# A nanobody against a nucleotidyltransferase domain, one step at a time

A tyrosine sits on a helix beside a short strand, with acidic side chains and small hydrophobic patches around it. This is our binding site, on a polymerase beta nucleotidyltransferase domain-containing protein from Actinomycetota.

The target: MGEIQTALRRIRTLSEEEFDTICRAHSVRVLTLFGSAVDPATDDPGDLDIGVMFEPGDPHDILGLLEDLVSVLGTERVDLLDAERATETARVRAIADGEGLYESEPMAYAEAAMAADALFMETAEMRRAALASLNP

The starting nanobody: QVQLVESGGGLVQAGGSLRLSCAASGFTFFFNRMYWYRQAPGKEREWVAAIILVTGRTEYADSVKGRFTISRDNAKNTVYLQMNSLKPEDTAVYYCYVEYRGEYWGQGTQVTVSA

Predicted starting complex, target first:
């Protein structure tokens, strides 16, 4: 079992208490797993892609959260995405199309996922129009 | 405690249809994705379909695209697999699966497609 496969198994089996300890220390509202780790056609993901959203108004302690995740997972091959500062495409991929790991309160993940999906759908016409203008 | 209970399997003639159900409990239903897998005798378990519970977005293995439809009823905490145009090679035990603080599989439901 490779380093990433071991870390994947570990993050999926952390207890609610362990997630609560890590996530509350950094004001995390939603934590997800996404990318190749959640692709059923992929058996051996290269890195562990993790999405995060923070409590409103709180600082985004990306480095502190990453340090704790690396420590508990036993690998530095972790890509942590601040979904609130990402493009709408990356946000929908990380949150709505991801696998939920933690939410700070009931329905926080579902609300974030629906909001990300709605924003992506609202801007889809603008993206199509922009692409069409480049190909007259 | 996570529980997944499949139902709806049976014997059907080729070209027929069947609808499988997976009743889920013990986890936050919107929190995750759910999957259907199948395992034919003497073969490895293979992925069939996936659904993102919060958005309803779906994915399918190439071998079932256009014939199978995964769906959900969030009020009943249930995921479905509608299987149309069934072929003998679809014969397998069908399992639902979720990743929620561990890997959880249902007990499976047998689907047999006769020529």
């Amino acid at each position: 079992m490779g380093e990433i496969q071991t870390a994947l198994r570990r993050i999926r089996t952390l207890s609610e208490e362990e997630f609560d300890t890590i996530c509350r220390a950094h004001s995390v509202r939603v934590l997800t797993l996404f990318g190749s780790a959640v692709d059923p056609a992929t058996d051996d993901p290269g890195d562990l892609d993790i999405g995060v959203m923070f409590e409103p108004g709180d600082p985004h302690d990306i480095l502190g959260l990453l340090e704790d995740l690396v420590s508990v997972l036993g690998t530095e091959r972790v890509d942590l995405l601040d979904a609130e500062r990402a493009t709408e495409t990356a946000r929908v991929r990380a949150i709505a199309d991801g696998e939920g790991l933690y939410e700070s309160e009931p329905m926080a993940y579902a609300e974030a996922a629906m909001a990300a999906d709605a924003l992506f759908m609202e801007t889809a016409e603008m993206r199509r129009a922009a692409l069409a203008s480049l190909n007259p | 405690q996570v529980q997944l209970v499949e139902s709806g399997g049976g014997l059907v003639q080729a070209g027929g249809s069947l609808r499988l159900s997976c009743a889920a409990s013990g986890f936050t239903f919107f929190f995750n994705r759910m999957y259907w897998y199948r395992q034919a005798p003497g073969k490895e378990r293979e992925w069939v379909a996936a659904i993102i519970l919060v958005t309803g977005r779906t994915e399918y293995a190439d071998s079932v695209k256009g014939r199978f439809t995964i769906s959900r009823d969030n009020a009943k905490n249930t995921v479905y697999l509608q299987m149309n145009s069934l072929k003998p090679e679809d014969t397998a035990v069908y399992y639902c699966y979720v990743e929620y603080r561990g890997e959880y599989w249902g007990q499976g439901t047998q689907v047999t497609v006769s020529a």

All structures and binding changes here are computer predictions, with no lab measurement behind them. Residues are numbered sequentially along each chain, not by an antibody scheme. Each step is compared with the reference, the best design so far.

## T28R/T55Y/R101G

What happens when all three CDR loops change at once? Binder Thr28 grazes target Glu103, Thr55 rests on target Asp117, and Arg101 touches target Glu16 and hydrogen-bonds to the target's Leu101 backbone.

The combination is expected to hurt badly, and no reliable pose emerges. Losing the arginine's contacts may matter, but the replacements cannot be judged separately.

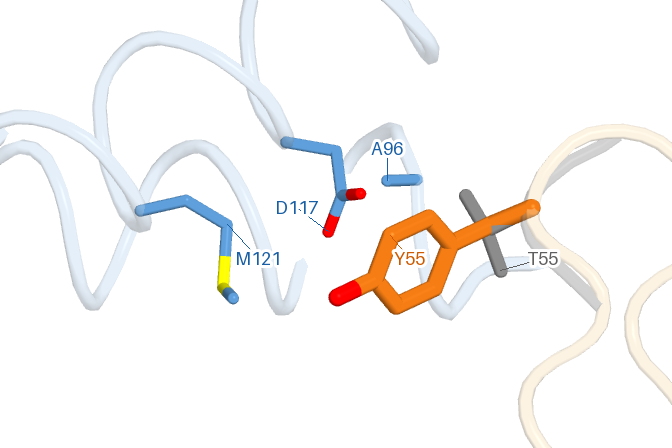
T55Y overlaid on the earlier pose near target Asp117, with the old side chain gray, the new one orange and target residues blue. These views use one predicted model apiece and draw its polar contacts as dashes; only those that persist from model to model count as bonds in the text.

## N32Y/R33Y/R101I

Can ring-bearing and hydrophobic residues replace polar ones? Binder Asn32 has no steady contact, Arg33 hydrogen-bonds to the backbone of target Val38, and Arg101 meets target Glu16 and Leu101.

This is expected to hurt severely. The model cannot place the binder with confidence, perhaps because two arginines leave an acidic site.

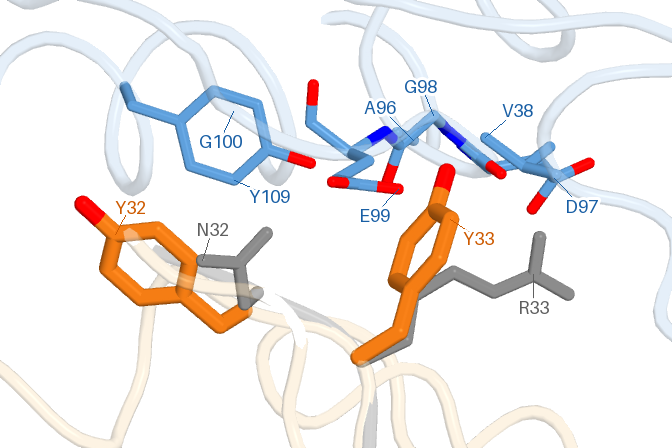
R33Y and N32Y overlaid on the earlier pose, near target Val38, Gly98 and Tyr109.

## V54I

Does one extra carbon matter? Binder Val54 lies against target Ala110, Ala113 and Met114.

Binding is expected to stay about level, so valine remains. Isoleucine covers the same patch, which apparently accepts either. Elsewhere, binder Asn32 gains a hydrogen bond to target Tyr109.

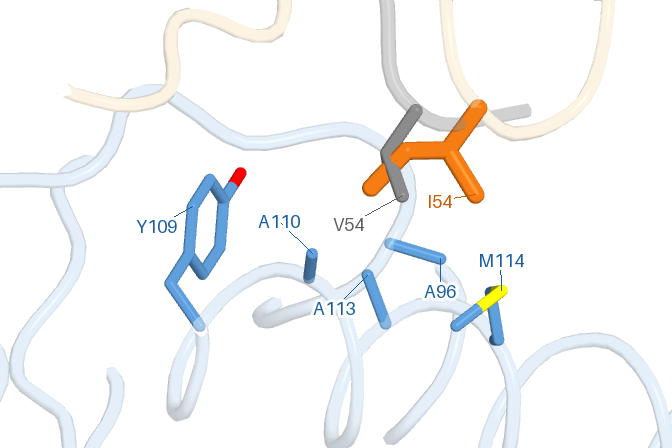
V54I beside target Ala110, Ala113 and Met114.

## F29Y/V54I/E99I

What about that isoleucine with two companions? Binder Phe29 has no steady contact, and Val54 sits on the same patch. Binder Glu99 forms a salt bridge with target Arg12 but also lies close to the target's own Glu99.

The trio is expected to help and becomes the reference. Ile99 touches both of the glutamate's neighbors, Ile54 meets target Ala113 and Met114, and Tyr29 brushes target Glu103. Binder Asn32 gains hydrogen bonds to target Tyr109 and the Gly98 backbone, and Tyr35 to the target's Val38 backbone. Relief of charge repulsion is a plausible reason, though it is not isolated.

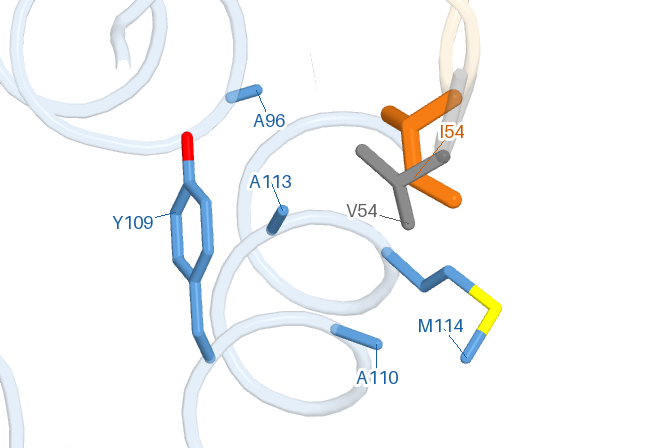
V54I in the triple variant, with target Ala113 and Met114.

## T55S

Is threonine's methyl group needed? Binder Thr55 rests against target Asp117.

Little change is expected, and threonine stays. Serine only skims target Asp97 and Asp117, suggesting that the original contact contributes little.

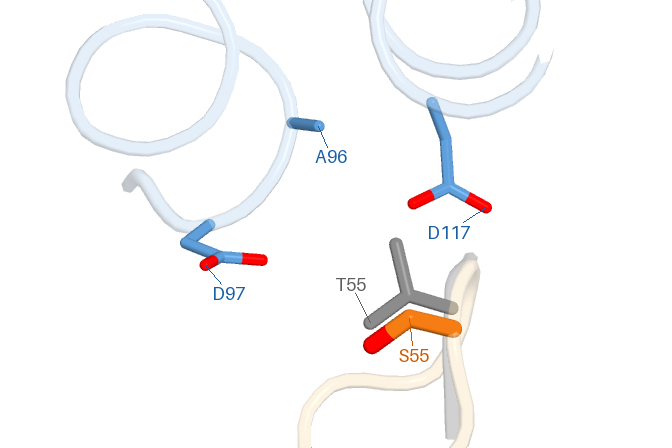
T55S near target Asp97 and Asp117.

## Y35L/I54Y/R57S

Can bulk be redistributed across the interface? Binder Tyr35 bonds to the target's Val38 backbone and leans on Pro40. Ile54 touches target Ala113 and Met114, while Arg57 forms salt bridges with target Asp97 and Asp117.

These replacements are expected to hurt greatly, leaving no dependable pose. Lost polar contacts or crowding by the new tyrosine could be responsible.

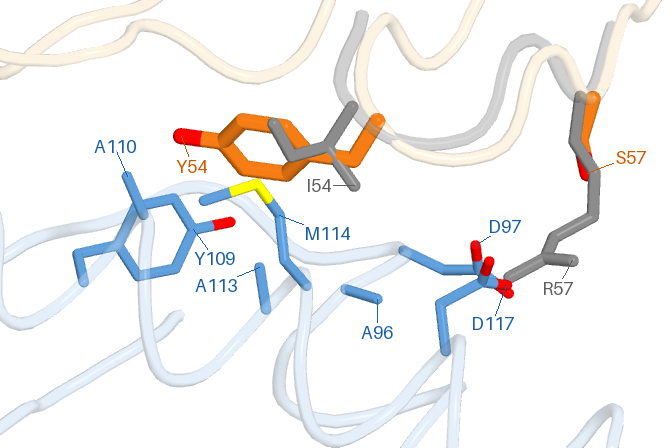
I54Y and R57S near target Asp97, Ala113, Met114 and Asp117.

## F31L

What does a smaller hydrophobic residue do here? Binder Phe31 lay along the target strand at the start, but has no steady contact in the reference.

Leucine is expected to help and is carried forward. It hardly touches target Glu99, yet binder Thr28 now hydrogen-bonds to target Glu16, and Tyr29 to target Asp20. Removing the ring may let CDR1 settle differently.

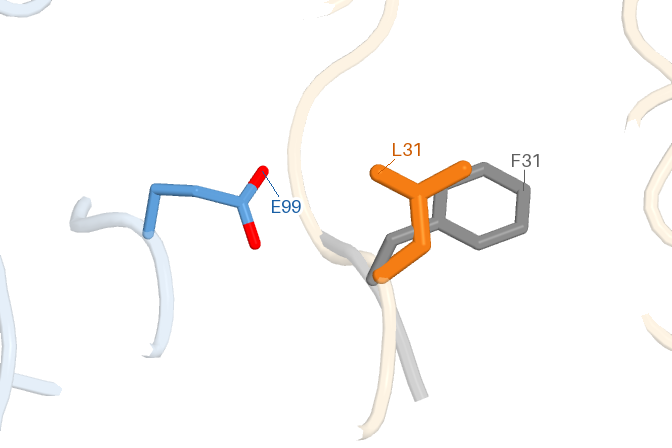
F31L beside target Glu99.

## F30L/N32S/R33Y

How adaptable is the middle of CDR1? Binder Phe30 lies on target Tyr109 and Ala110. Asn32 hydrogen-bonds to target Tyr109 and the Ala96 and Gly98 backbone, and Arg33 to the backbone of target Val38 and Asp97.

The set is expected to hurt heavily, and the pose becomes uncertain. Disrupting so many interlocking contacts is the likely cause.

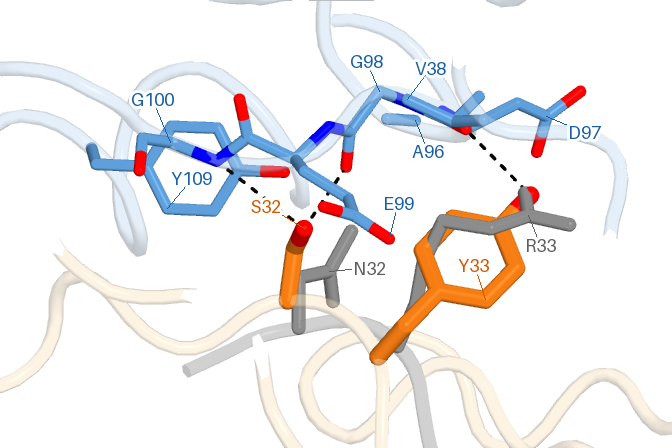
N32S and R33Y near target Val38, Ala96, Gly98 and Tyr109.

## T28I/Y29F/L31G

Can CDR1 shed two hydroxyls and a leucine? Binder Thr28 bonds to target Glu16. Tyr29 bonds to target Asp20 and covers Leu101 through Glu103, while Leu31 grazes target Glu99.

Together they are expected to hurt substantially. Ile28 and Phe29 hold no steady contact, and Gly31 only brushes target Gly98 and Tyr109. The hydroxyls may have anchored the loop, although glycine could also loosen it.

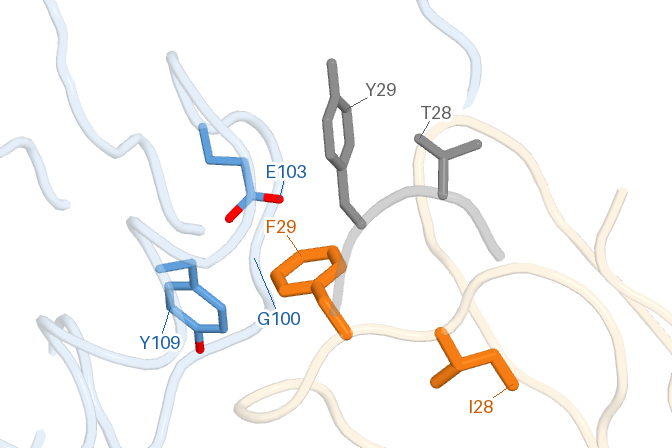
Y29F and T28I near target Gly100, Glu103 and Tyr109, with the old binder overlaid on the new pose.

## N32G

What if the asparagine side chain alone goes? Binder Asn32 touches target Tyr109 and hydrogen-bonds to it, as well as to target Ala96, Gly98 and Glu99.

Glycine is expected to hurt sharply, with no trustworthy pose. The amide probably ties the target's backbone and tyrosine to CDR1, and glycine's flexibility may add to the cost.

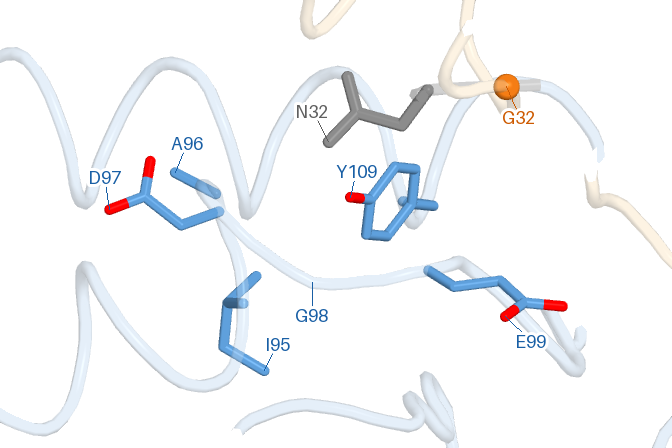
N32G near target Ala96, Gly98 and Tyr109.

## G102N

Does a side chain suit this spot in CDR3? Binder Gly102 makes only glancing contact with target Arg12.

Asparagine is expected to hurt. It touches Arg12 just as lightly, while binder Thr28 and Tyr29 lose their bonds to target Glu16 and Asp20. The loop may need glycine's backbone freedom.

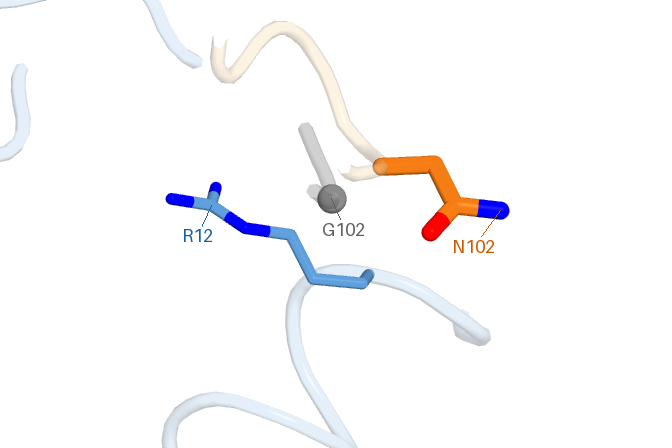
G102N beside target Arg12.

## F30Y/Y35L/I54F

Can the aromatic rings be rearranged? Binder Phe30 rests on target Tyr109 and Ala110, Tyr35 engages target Val38 and Pro40, and Ile54 covers target Ala110, Ala113 and Met114.

This is expected to hurt a great deal. Tyr30 barely reaches the target, Leu35 keeps Pro40 without the Val38 bond, and Phe54 trades Met114 for Tyr109. The bonds to target Glu16 and Asp20 from CDR1 also vanish, so the damage may be shared.

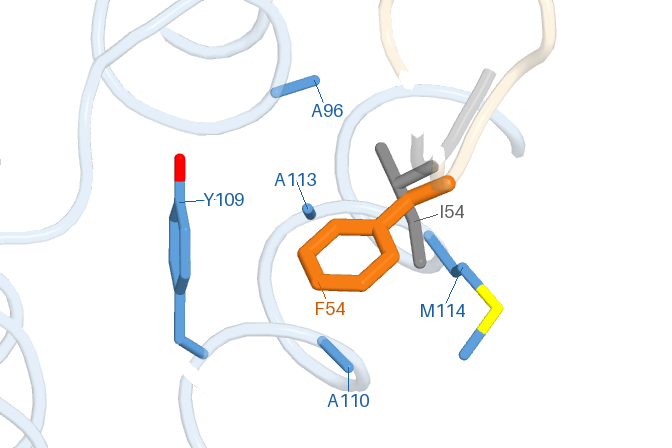
I54F among target Tyr109, Ala110, Ala113 and Met114.

## Y35M

Can methionine stand in for tyrosine? Binder Tyr35 leans on target Pro40 and hydrogen-bonds to the Val38 backbone.

The replacement is expected to hurt considerably. Like leucine, methionine reaches Pro40 but cannot supply that bond, and CDR1 again loses its links to target Glu16 and Asp20. Hydrophobic contact alone seems insufficient.

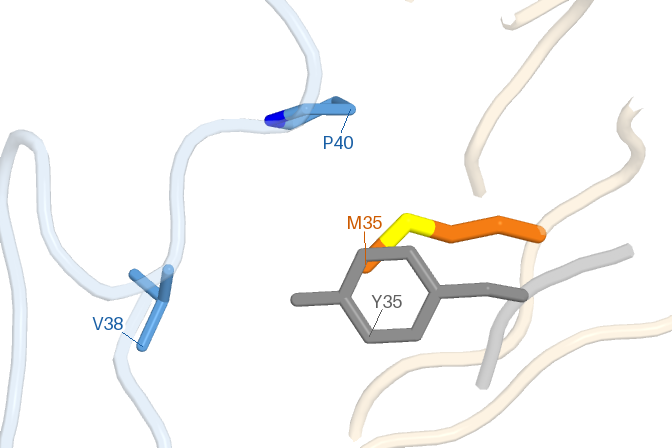
Y35M beside target Val38 and Pro40.

## R57M

Does this position need charge, or just length? Binder Arg57 pairs with target Asp97 and Asp117.

Methionine is expected to hurt badly, and no convincing pose remains. A neutral chain cannot offset two carboxylates, which points to charge as the requirement.

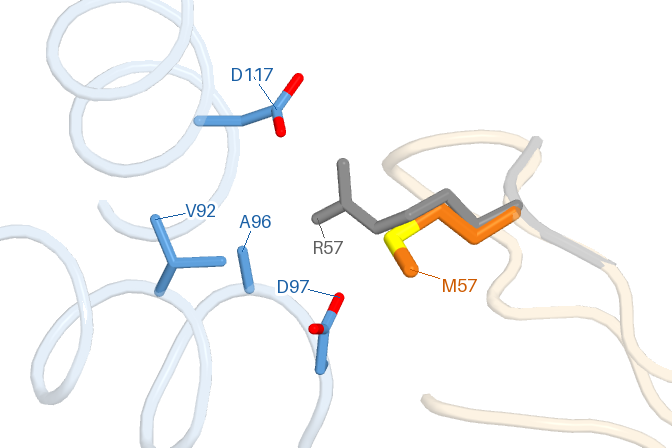
R57M overlaid on the earlier pose, near target Asp97 and Asp117.

## Y100K

How does lysine fare in place of a CDR3 ring? Binder Tyr100 lightly touches target Glu16, Glu99 and Gly100.

Lysine is expected to help, giving a new reference. It forms a salt bridge with target Glu99 and bonds to the target's Gly100 backbone. Binder Arg101 shifts from target Glu16 to Ile11 and a salt bridge with Asp20, while Ile99 reaches target Leu8. Better charge matching probably underlies the gain.

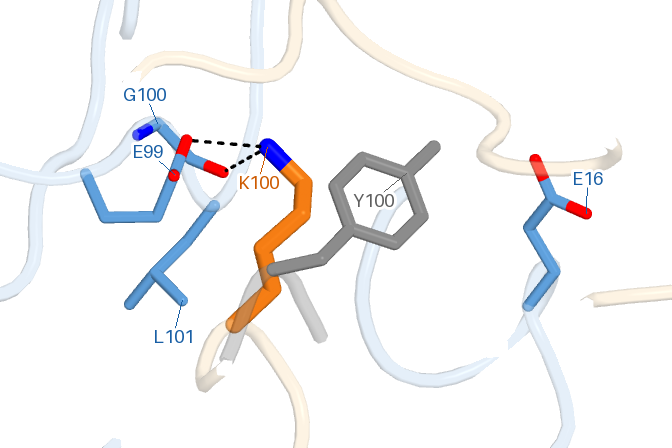
Y100K near target Glu16, Glu99 and Gly100.

## F30L

Is leucine enough on its own here? Binder Phe30 sits against target Tyr109 and Ala110.

The smaller residue is expected to hurt severely, and the model finds no secure pose. The flat ring likely provides packing that leucine cannot match.

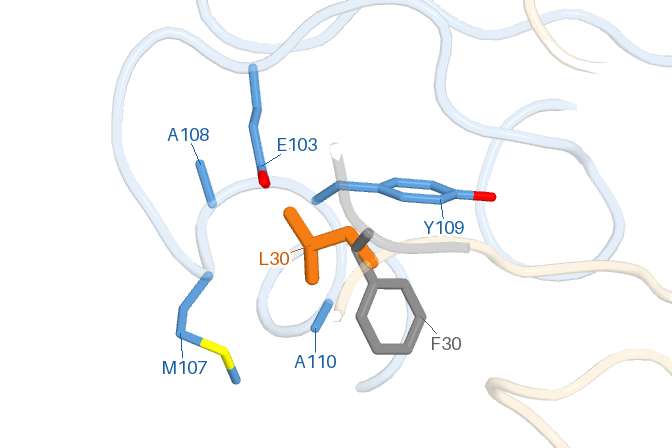
F30L overlaid on the earlier pose, near target Tyr109 and Ala110.

## E59A

What does trimming a peripheral glutamate do? Binder Glu59 just grazes target Pro40.

Alanine is expected to hurt greatly. It has no steady contact, and distant binder Tyr29 comes away from target Leu101 through Glu103. The glutamate's own contacts do not explain so large an effect.

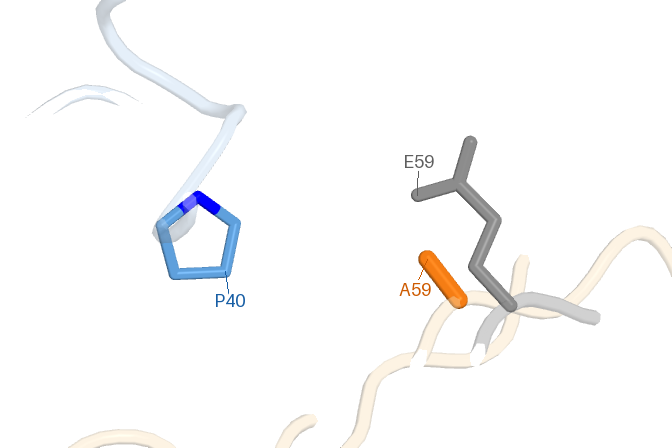
E59A near target Pro40.

## K100F

What if a ring returns to this position? Binder Lys100 pairs with target Glu99 and bonds to the Gly100 backbone.

Phenylalanine is expected to hurt, so lysine stays. The ring merely brushes target Gly100, and binder Ile99 and Arg101 lose contact with target Leu8 and Phe19, respectively. Both aromatics trail lysine, consistent with a preference for positive charge.

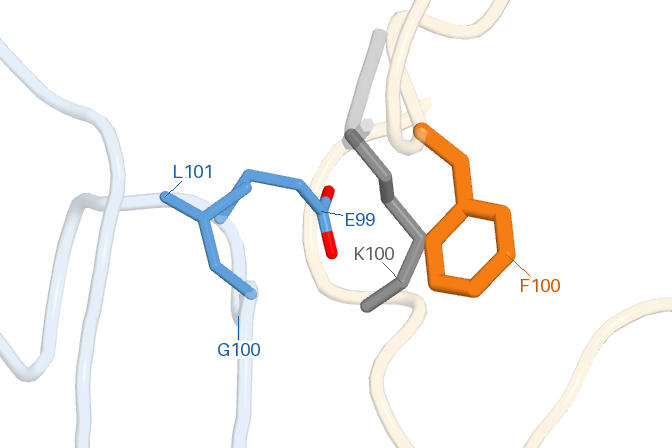
K100F near target Glu99, Gly100 and Leu101.

## What this target wants

The best design carries F29Y/F31L/V54I/E99I/Y100K: QVQLVESGGGLVQAGGSLRLSCAASGFTYFLNRMYWYRQAPGKEREWVAAIILITGRTEYADSVKGRFTISRDNAKNTVYLQMNSLKPEDTAVYYCYVIKRGEYWGQGTQVTVSA

It is predicted to bind far better than the start, with moderate confidence in the modelled interface.

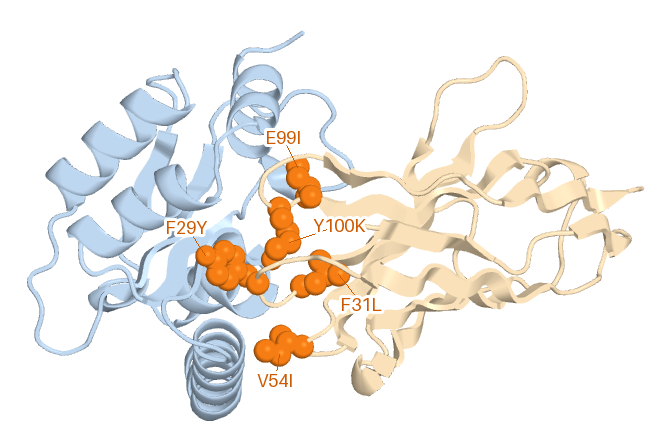
The final complex, with the target pale blue, the binder pale orange and the changed side chains as orange spheres.

The predictions favor positive charge facing the target's acids: binder Arg57 against Asp97 and Asp117, and binder Lys100 against Glu99. They also favor hydrogen bonds to exposed target backbone from binder Asn32 and Tyr35, and the Phe30 ring against target Tyr109. Binder Tyr29, Arg33, Ile99 and Arg101 add contacts, though their replacements were only tried in combinations.

Elsewhere on the binder, the predictions prefer leucine to phenylalanine at 31, accept valine or isoleucine at 54, and allow threonine or serine at 55. They argue against trading polar anchors for hydrophobic bulk, and against replacing binder Gly102 with asparagine or Glu59 with alanine, however lightly those two touch the target.